The target is FosB, a metallothiol transferase from Staphylococcus epidermidis: MIKGINHITYSVSNIAKSIEFYRDILGADILVEGETSAYFNLGGIWLALNEEKNIPRSEIKYSYTHIAFTISDNDFEDWYIWLKENEVNILEGRDRDIRDKKSIYFTDLDGHKLELHTGSLEDRLSYYKEAKPHMNFYI

The starting binder is a nanobody: EVQLVESGGGLVQPGGSLTLSCAASGFTFSINSMAWYRQAPGKKRELVAFIRSDGRTNYMDSVKGRFTISRDNAKNSVYLQMNSLRAEDTAVYYCAALLSGKDSFSWGQGTLVTVSS

Backbone model:
Amino acid sequence: MIKGINHITYSVSNIAKSIEFYRDILGADILVEGETSAYFNLGGIWLALNEEKNIPRSEIKYSYTHIAFTISDNDFEDWYIWLKENEVNILEGRDRDIRDKKSIYFTDLDGHKLELHTGSLEDRLSYYKEAKPHMNFYI
Amino acid sequence: EVQLVESGGGLVQPGGSLTLSCAASGFTFSINSMAWYRQAPGKKRELVAFIRSDGRTNYMDSVKGRFTISRDNAKNSVYLQMNSLRAEDTAVYYCAALLSGKDSFSWGQGTLVTVSS
């Protein structure tokens, strides 16, 4: 039986700069630092960074693939200002209904897409069951 | 338990100076970013200044050249030196820490700065 997410690994082009991004901007708790790797606790998830220099990375921008972390609604504006003032690459969001709750989409230094989101799966299901009855709901 | 305790607020005349202090405990201070926010009555809370673990700082435009943020990792403290104070600087000032072990910013209780003749 799969019991949960064990860890997530990102390939980064510069370990020192990526440590600064995750530690100083996202507030990740650094657990292990190696010469070309680092382990963090970020939002309760083991995040591993491994340095890989000089590999192609342009294709990452064509994918919607991302990881979303929960933030409180009360902190949304503070997070947005914080990321903006730290010159983070904030992505243009999609059109949203108020019931979609709020998100900030952004990238790390190597283009990995990240999201800070104020809603839950339960919030999304409640909205979709009302607004999108053409979908199949199994819960 | 994370604690952030601000001090140094008070009443000051325009053109005066104050130093705010924030004593931090319950987390590894030296590797975390620290910030000062302020909230005036009827206004949204705004970021005033931040200082990263590597010492890099940033300031909102209206306070540049007047305010200086600093940190002392040996004392687990962050400071805001406020010079050339103006009436529009009147607000409750909050110390904040960005911590990975929480869902949100950690906030102090705030210290009131009143700039009035």

The site on FosB includes a charged helical stretch bearing Glu20, Arg23 and Asp24, and another bearing Asp78, Trp79 and Trp82. Nearby lie loops at Gly27 and Gly43 and the hydrophobic strand residues Leu42 and Phe69. Numbering runs sequentially along each chain and follows no antibody scheme.

All structures and binding effects here are computed predictions, not laboratory measurements. Each variant builds on the working design, the best so far, beginning with a nanobody that cannot be confidently placed on FosB.

## Variant 1: D103N

Relative to the starting design, D103N in CDR3 greatly strengthens the predicted association. The nanobody now takes a defined position, with its Asn103 hydrogen-bonding to the backbone of target Gly43. Shedding a negative charge probably helps beside the target's hydrophobic residues. The substitution is kept.

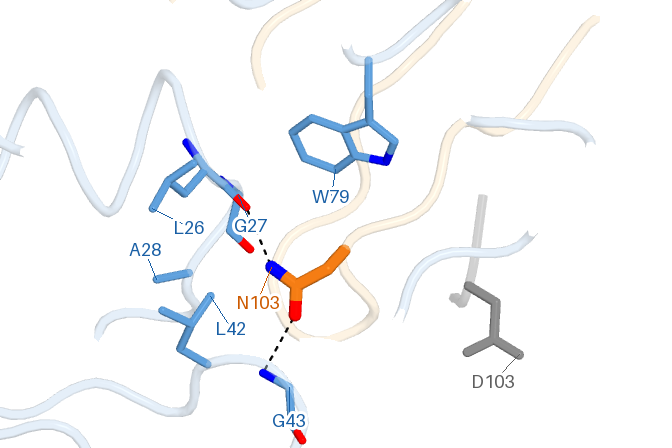
D103N near target Leu42, Gly43 and Trp79, with the old binder laid onto the new pose, the old side chain gray, the new one orange and target residues blue. Here and below, any dashes link polar atoms that lie close in one sampled model; the description keeps to bonds found in a majority of the models.

## Variant 2: N103V

Taken on its own, N103V is predicted to favor binding. Valine gives up the hydrogen bond and nestles against target Leu42, Phe69 and Trp79, suggesting that this pocket prefers a nonpolar occupant. The binder's framework also engages, Tyr37 with target Asp78 and Leu47 with target Trp82. Val103 joins the working design.

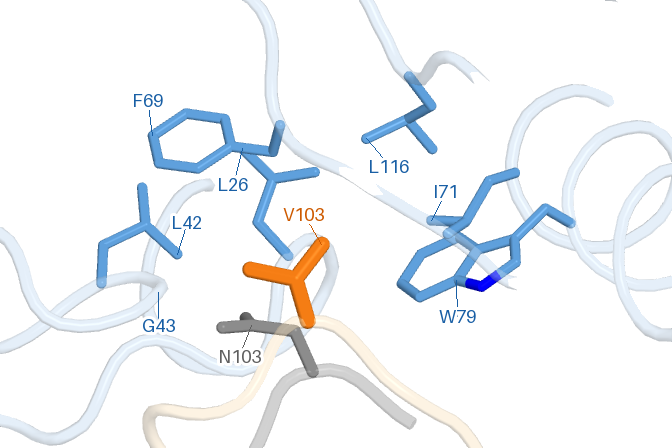
N103V among target Leu42, Phe69 and Trp79.

## Variant 3: R52L

R52L in CDR2 appears to have little effect on modelled binding. Arginine touches target Asp24 and Ile25 and hydrogen-bonds to Asn86, whereas leucine rests against Asp24 and Trp82. New salt bridges from binder Asp54 and Arg56 may offset the losses. Arginine stays.

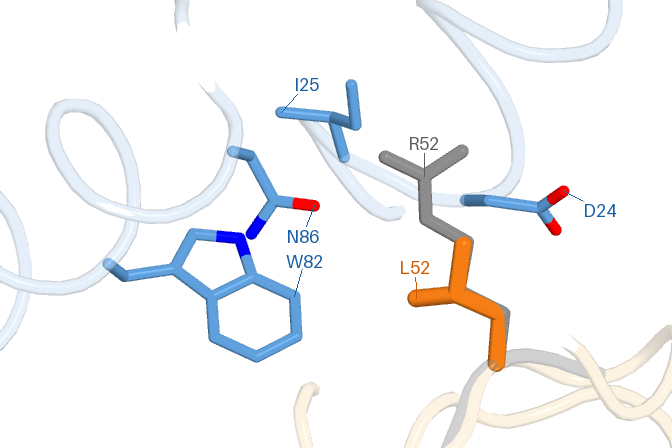
R52L beside target Asp24, Ile25, Trp82 and Asn86.

## Variant 4: L99S

Compared with the working design, L99S strengthens the computed association. Either side chain at this CDR3 position only grazes target Gly27, so local contacts do not explain the gain. The effect may be indirect, as binder Ser53 gains a hydrogen bond to target Arg23 and binder Phe105 reaches target Asp75. Ser99 is carried forward.

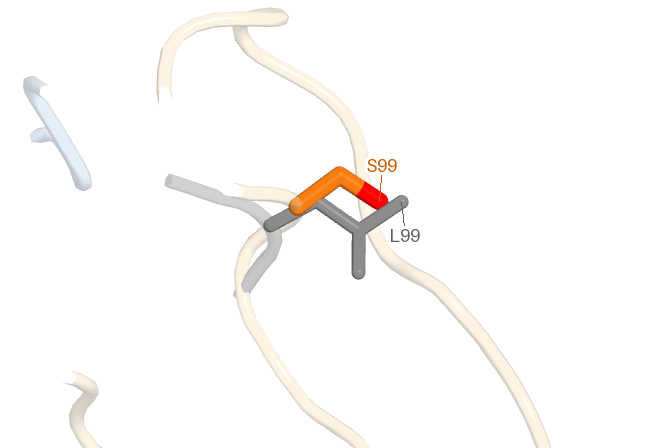
L99S, with no target residue close enough to draw.

## Variant 5: V103A

By itself, V103A is expected to disfavor binding. Where valine sits firmly against target Leu42, Phe69 and Trp79, alanine merely brushes the pocket's lining. New backbone hydrogen bonds elsewhere in CDR3 apparently cannot replace that packing, and valine is retained.

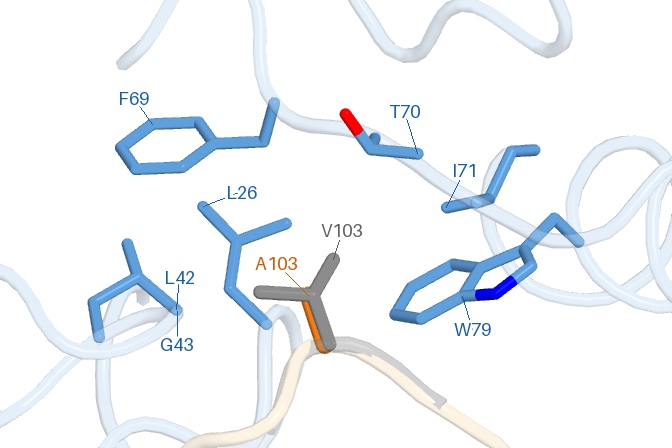
V103A among target Leu42, Phe69, Ile71 and Trp79.

## Variant 6: G101K

G101K in CDR3 is predicted to impair binding. Glycine forms backbone-to-backbone hydrogen bonds with target Gly27 and Gly43. Lysine bonds to target Gly44 instead, and binder Val103 loses touch with target Leu42, as though making room for a side chain shifts the loop. Glycine stays.

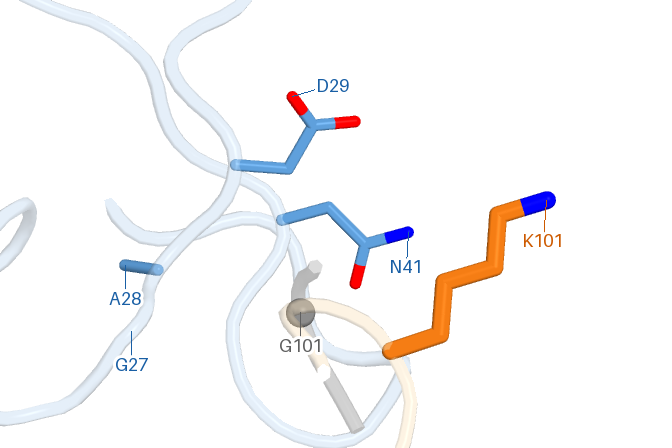
G101K near target Gly27, Ala28, Asp29 and Asn41.

## Variant 7: L98A

Relative to the working design, L98A greatly weakens the modelled association. This CDR3 leucine lies across target Ile25, Leu26, Gly27, Trp79 and Trp82, a largely hydrophobic surface that alanine scarcely reaches. Binder Tyr37 and Leu47 also lose contacts, suggesting that Leu98 helps seat the framework. The substitution is dropped.

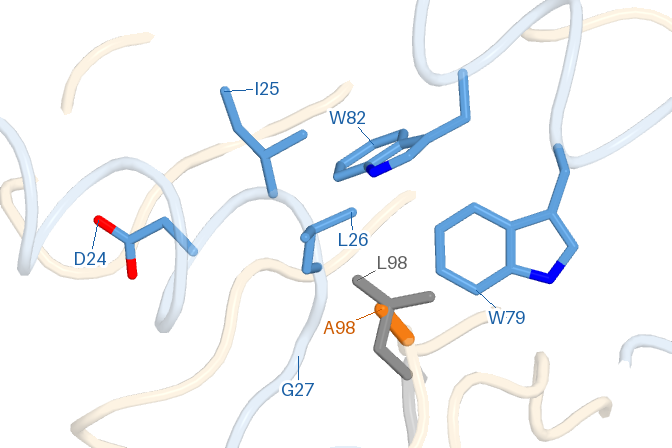
L98A beside target Ile25, Leu26, Gly27, Trp79 and Trp82.

## Variant 8: S53E

Taken alone, S53E in CDR2 strongly disfavors predicted binding. Serine hydrogen-bonds to target Arg23 and Asp24, but with glutamate the nanobody has no reliable placement. A longer, negatively charged side chain may be both crowded and repelled by Asp24. Serine remains.

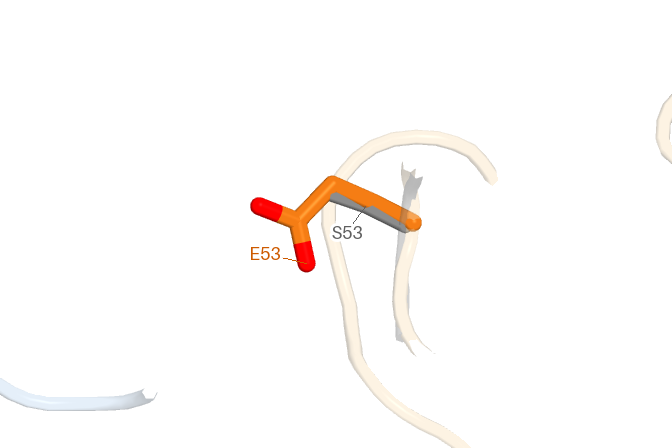
S53E, with the old binder laid onto the new pose and no target residue close enough to draw.

## Variant 9: F50N, R52S and S100K

Together, F50N, R52S and S100K appear to improve computed binding slightly. In CDR2, Phe50 lies against target Trp82, Glu85 and Asn86; asparagine keeps the Trp82 contact and hydrogen-bonds to Asn86. Binder Ser52 still touches target Asp24 but gives up Ile25 and Asn86. In CDR3, Lys100 adds a salt bridge to serine's existing contact with target Asp29. The binder also loses contacts with target Asp75 and Ile81. No single substitution can be credited, and all three are carried forward.

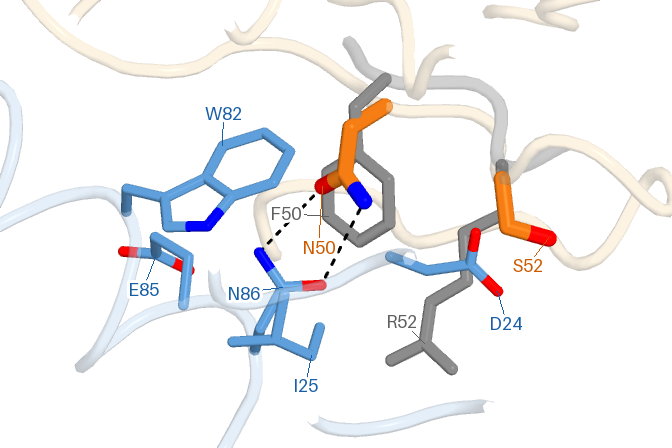
F50N and R52S near target Asp24, Ile25, Trp82, Glu85 and Asn86.

## Variant 10: S53W, K100H and G101N

Against the working design, S53W, K100H and G101N greatly weaken the predicted association. Binder Trp53 leans on target Arg23 without serine's hydrogen bond to it. Binder His100 trades the salt bridge for bonds to the target backbone from Gly27 to Asp29. Binder Asn101 meets target Asn41 and moves a backbone bond from Gly27 to Gly44. Any of these could be responsible, and none is kept.

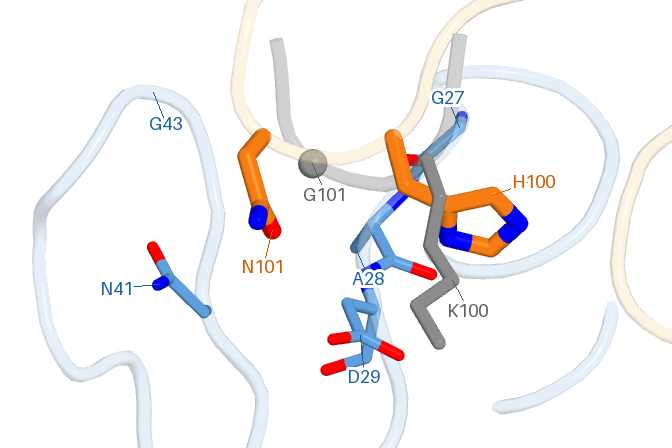
G101N and K100H near target Gly27, Asp29, Asn41 and Gly43.

## Variant 11: S33T, S52N and V103G

Taken together, S33T, S52N and V103G are expected to disfavor binding strongly. In CDR1, Thr33 preserves serine's contacts with target Asp24 and Trp82, while binder Asn52 adds a hydrogen bond to target Asp24. Binder Gly103 bonds to target Trp79 through its backbone but leaves the pocket unfilled. That is a plausible cause, given V103A, though it is not isolated here. The working design is unchanged.

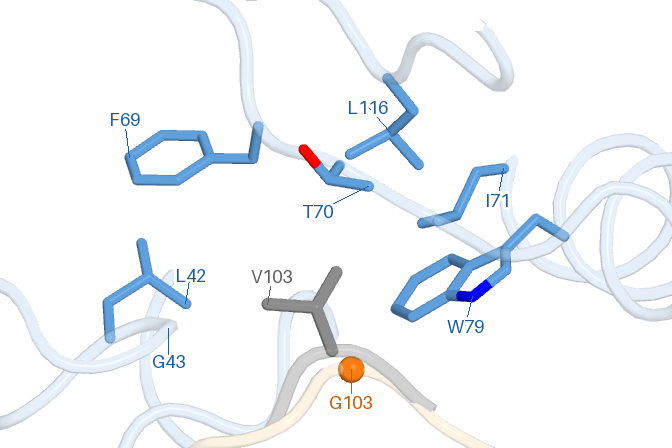
V103G among target Leu42, Phe69 and Trp79.

## Variant 12: K100S

K100S appears to have almost no effect on modelled binding. Serine stays against target Asp29 and replaces lysine's salt bridge with a hydrogen bond, so the positive charge seems dispensable. With no clear gain, the working design keeps Lys100.

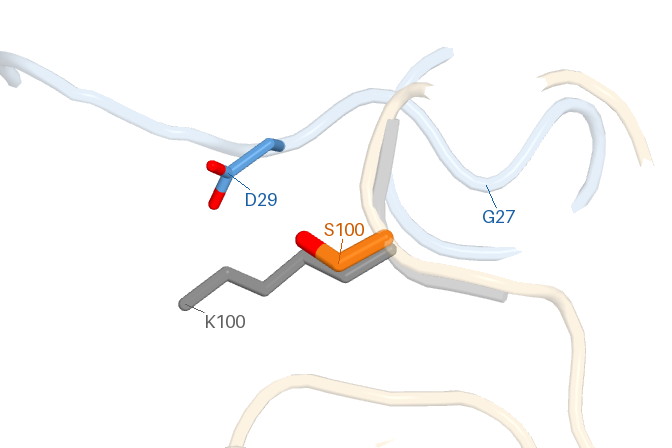
K100S beside target Gly27 and Asp29.

## Variant 13: N58T

Relative to the working design, N58T in CDR2 leaves the computed association about the same. Asparagine hydrogen-bonds to the backbone of target Glu85, while threonine only skims Glu85 and Asn86. The bond from binder Asn50 to target Asn86 also disappears, suggesting that neither bond contributes much. Asn58 stays.

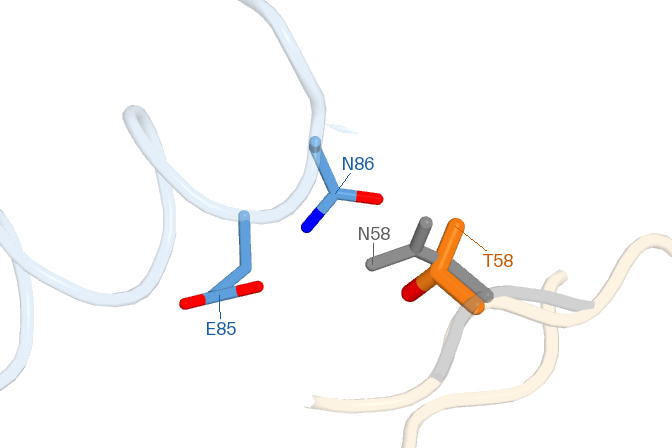
N58T beside target Glu85 and Asn86.

## Variant 14: V103W

On its own, V103W is predicted to be roughly binding-neutral. Tryptophan keeps valine's partners and extends to target Leu26, Ile71 and Leu116. Meanwhile, binder Ser53 loses its bond to target Arg23, and binder Lys100 its salt bridge. Such costs may cancel the extra packing, and valine remains.

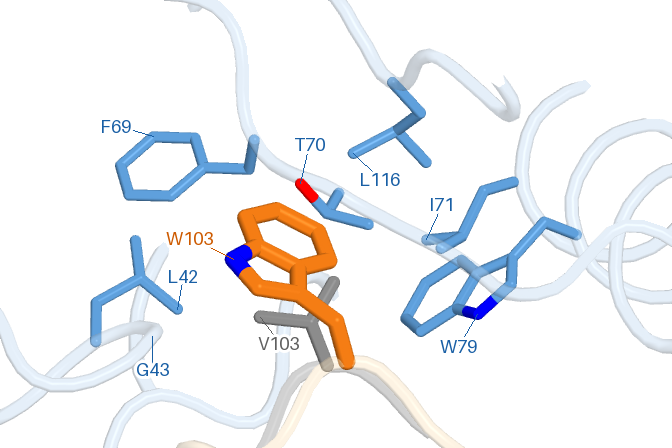
V103W among target Leu42, Phe69, Ile71, Trp79 and Leu116.

## Variant 15: S33M

S33M appears to impair modelled binding severely. Serine hydrogen-bonds to the backbone of target Asp24 while touching Trp82. Methionine touches both but loses the bond, and binder Ser52 and Ser53 lose contacts with the same target helix. The longer side chain probably pushes CDR2 away. Serine is retained.

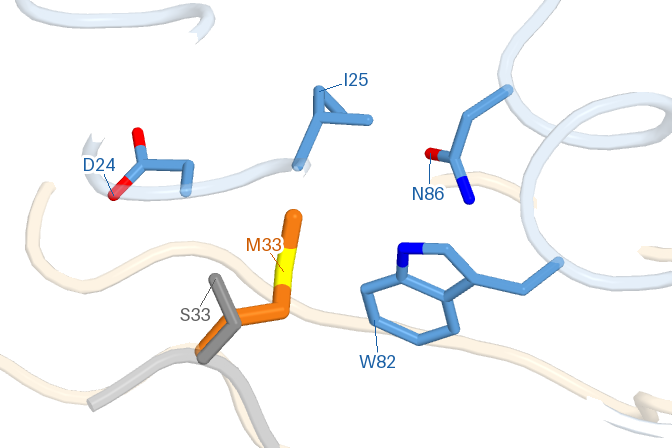
S33M near target Asp24, Ile25, Trp82 and Asn86.

## Variant 16: S52R

Compared with the working design, S52R hardly alters the predicted association. Serine touches only target Asp24, and arginine recovers Ile25 and the hydrogen bond to Asn86 without evident benefit. As with R52L, the position looks tolerant. Ser52 stays.

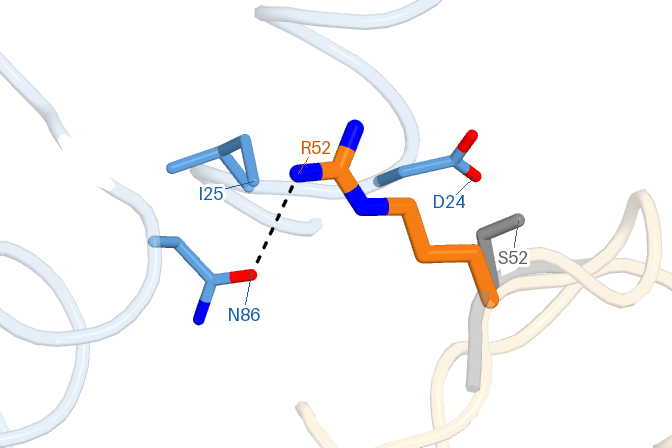
S52R beside target Asp24, Ile25 and Asn86.

## Variant 17: L98V

Taken alone, L98V strongly disfavors computed binding. Leucine spans target Ile25, Gly27, Trp79 and Trp82, whereas the valine variant cannot be placed with confidence. Since alanine also fares badly, the position seems to need leucine's reach and shape as well as its hydrophobicity. Leucine is kept.

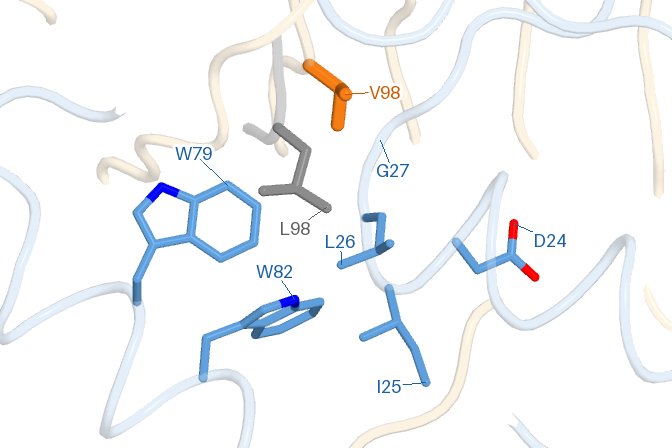
L98V with target Ile25, Gly27, Trp79 and Trp82.

## Variant 18: G101Y

G101Y is predicted to impair binding greatly. Tyrosine rests against target Asp29 and hydrogen-bonds to it, but glycine's backbone bonds to target Gly27 and Gly43 vanish. Binder Tyr37 also lets go of target Asp78. As with lysine, a side chain here seems to disturb the loop's close fit. Glycine remains.

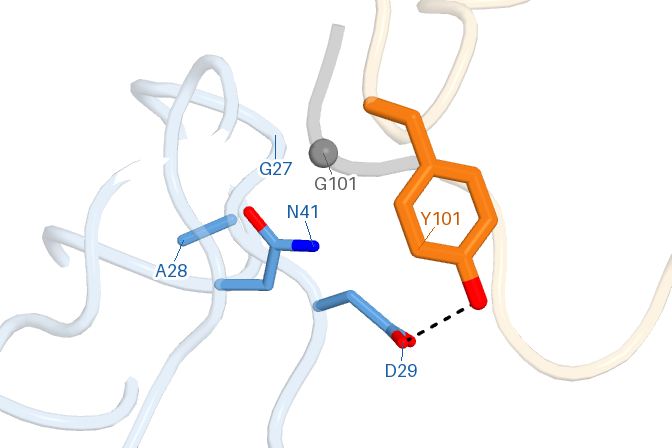
G101Y near target Gly27, Ala28, Asp29 and Asn41.

## What FosB wants from a binder

The best design overall is variant 9, which carries F50N, R52S, L99S, S100K and D103V and is predicted to bind far better than the start.

Its sequence is: EVQLVESGGGLVQPGGSLTLSCAASGFTFSINSMAWYRQAPGKKRELVANISSDGRTNYMDSVKGRFTISRDNAKNSVYLQMNSLRAEDTAVYYCAALSKGKVSFSWGQGTLVTVSS

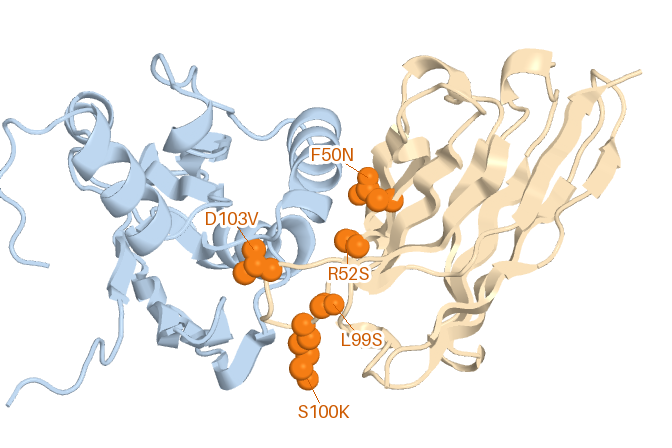
The final complex, with FosB pale blue, the nanobody pale orange and side chains that differ from the start as orange spheres.

The predictions favor two hydrophobic anchors in CDR3: Leu98 against target Ile25, Trp79 and Trp82, and Val103 in the pocket formed by target Leu42, Phe69 and Trp79, where tryptophan does about as well. Between them, binder Gly101 pairs with the target's backbone, and serine is preferred to leucine at 99.

They also favor small, polar serines at binder positions 33 and 53, hydrogen-bonding to the target helix at Arg23 and Asp24. Binder Tyr37, Arg45, Leu47, Phe105 and Trp107 complete the modelled interface around target Asp78 and Trp82, though no substitution tests them. Binder positions 52, 58 and 100 tolerate the single substitutions tried.

The changes to avoid in the binder, by these predictions, are shortening Leu98 or Val103, adding a large side chain at 101 or 33, and placing an acidic residue at 53 or 103.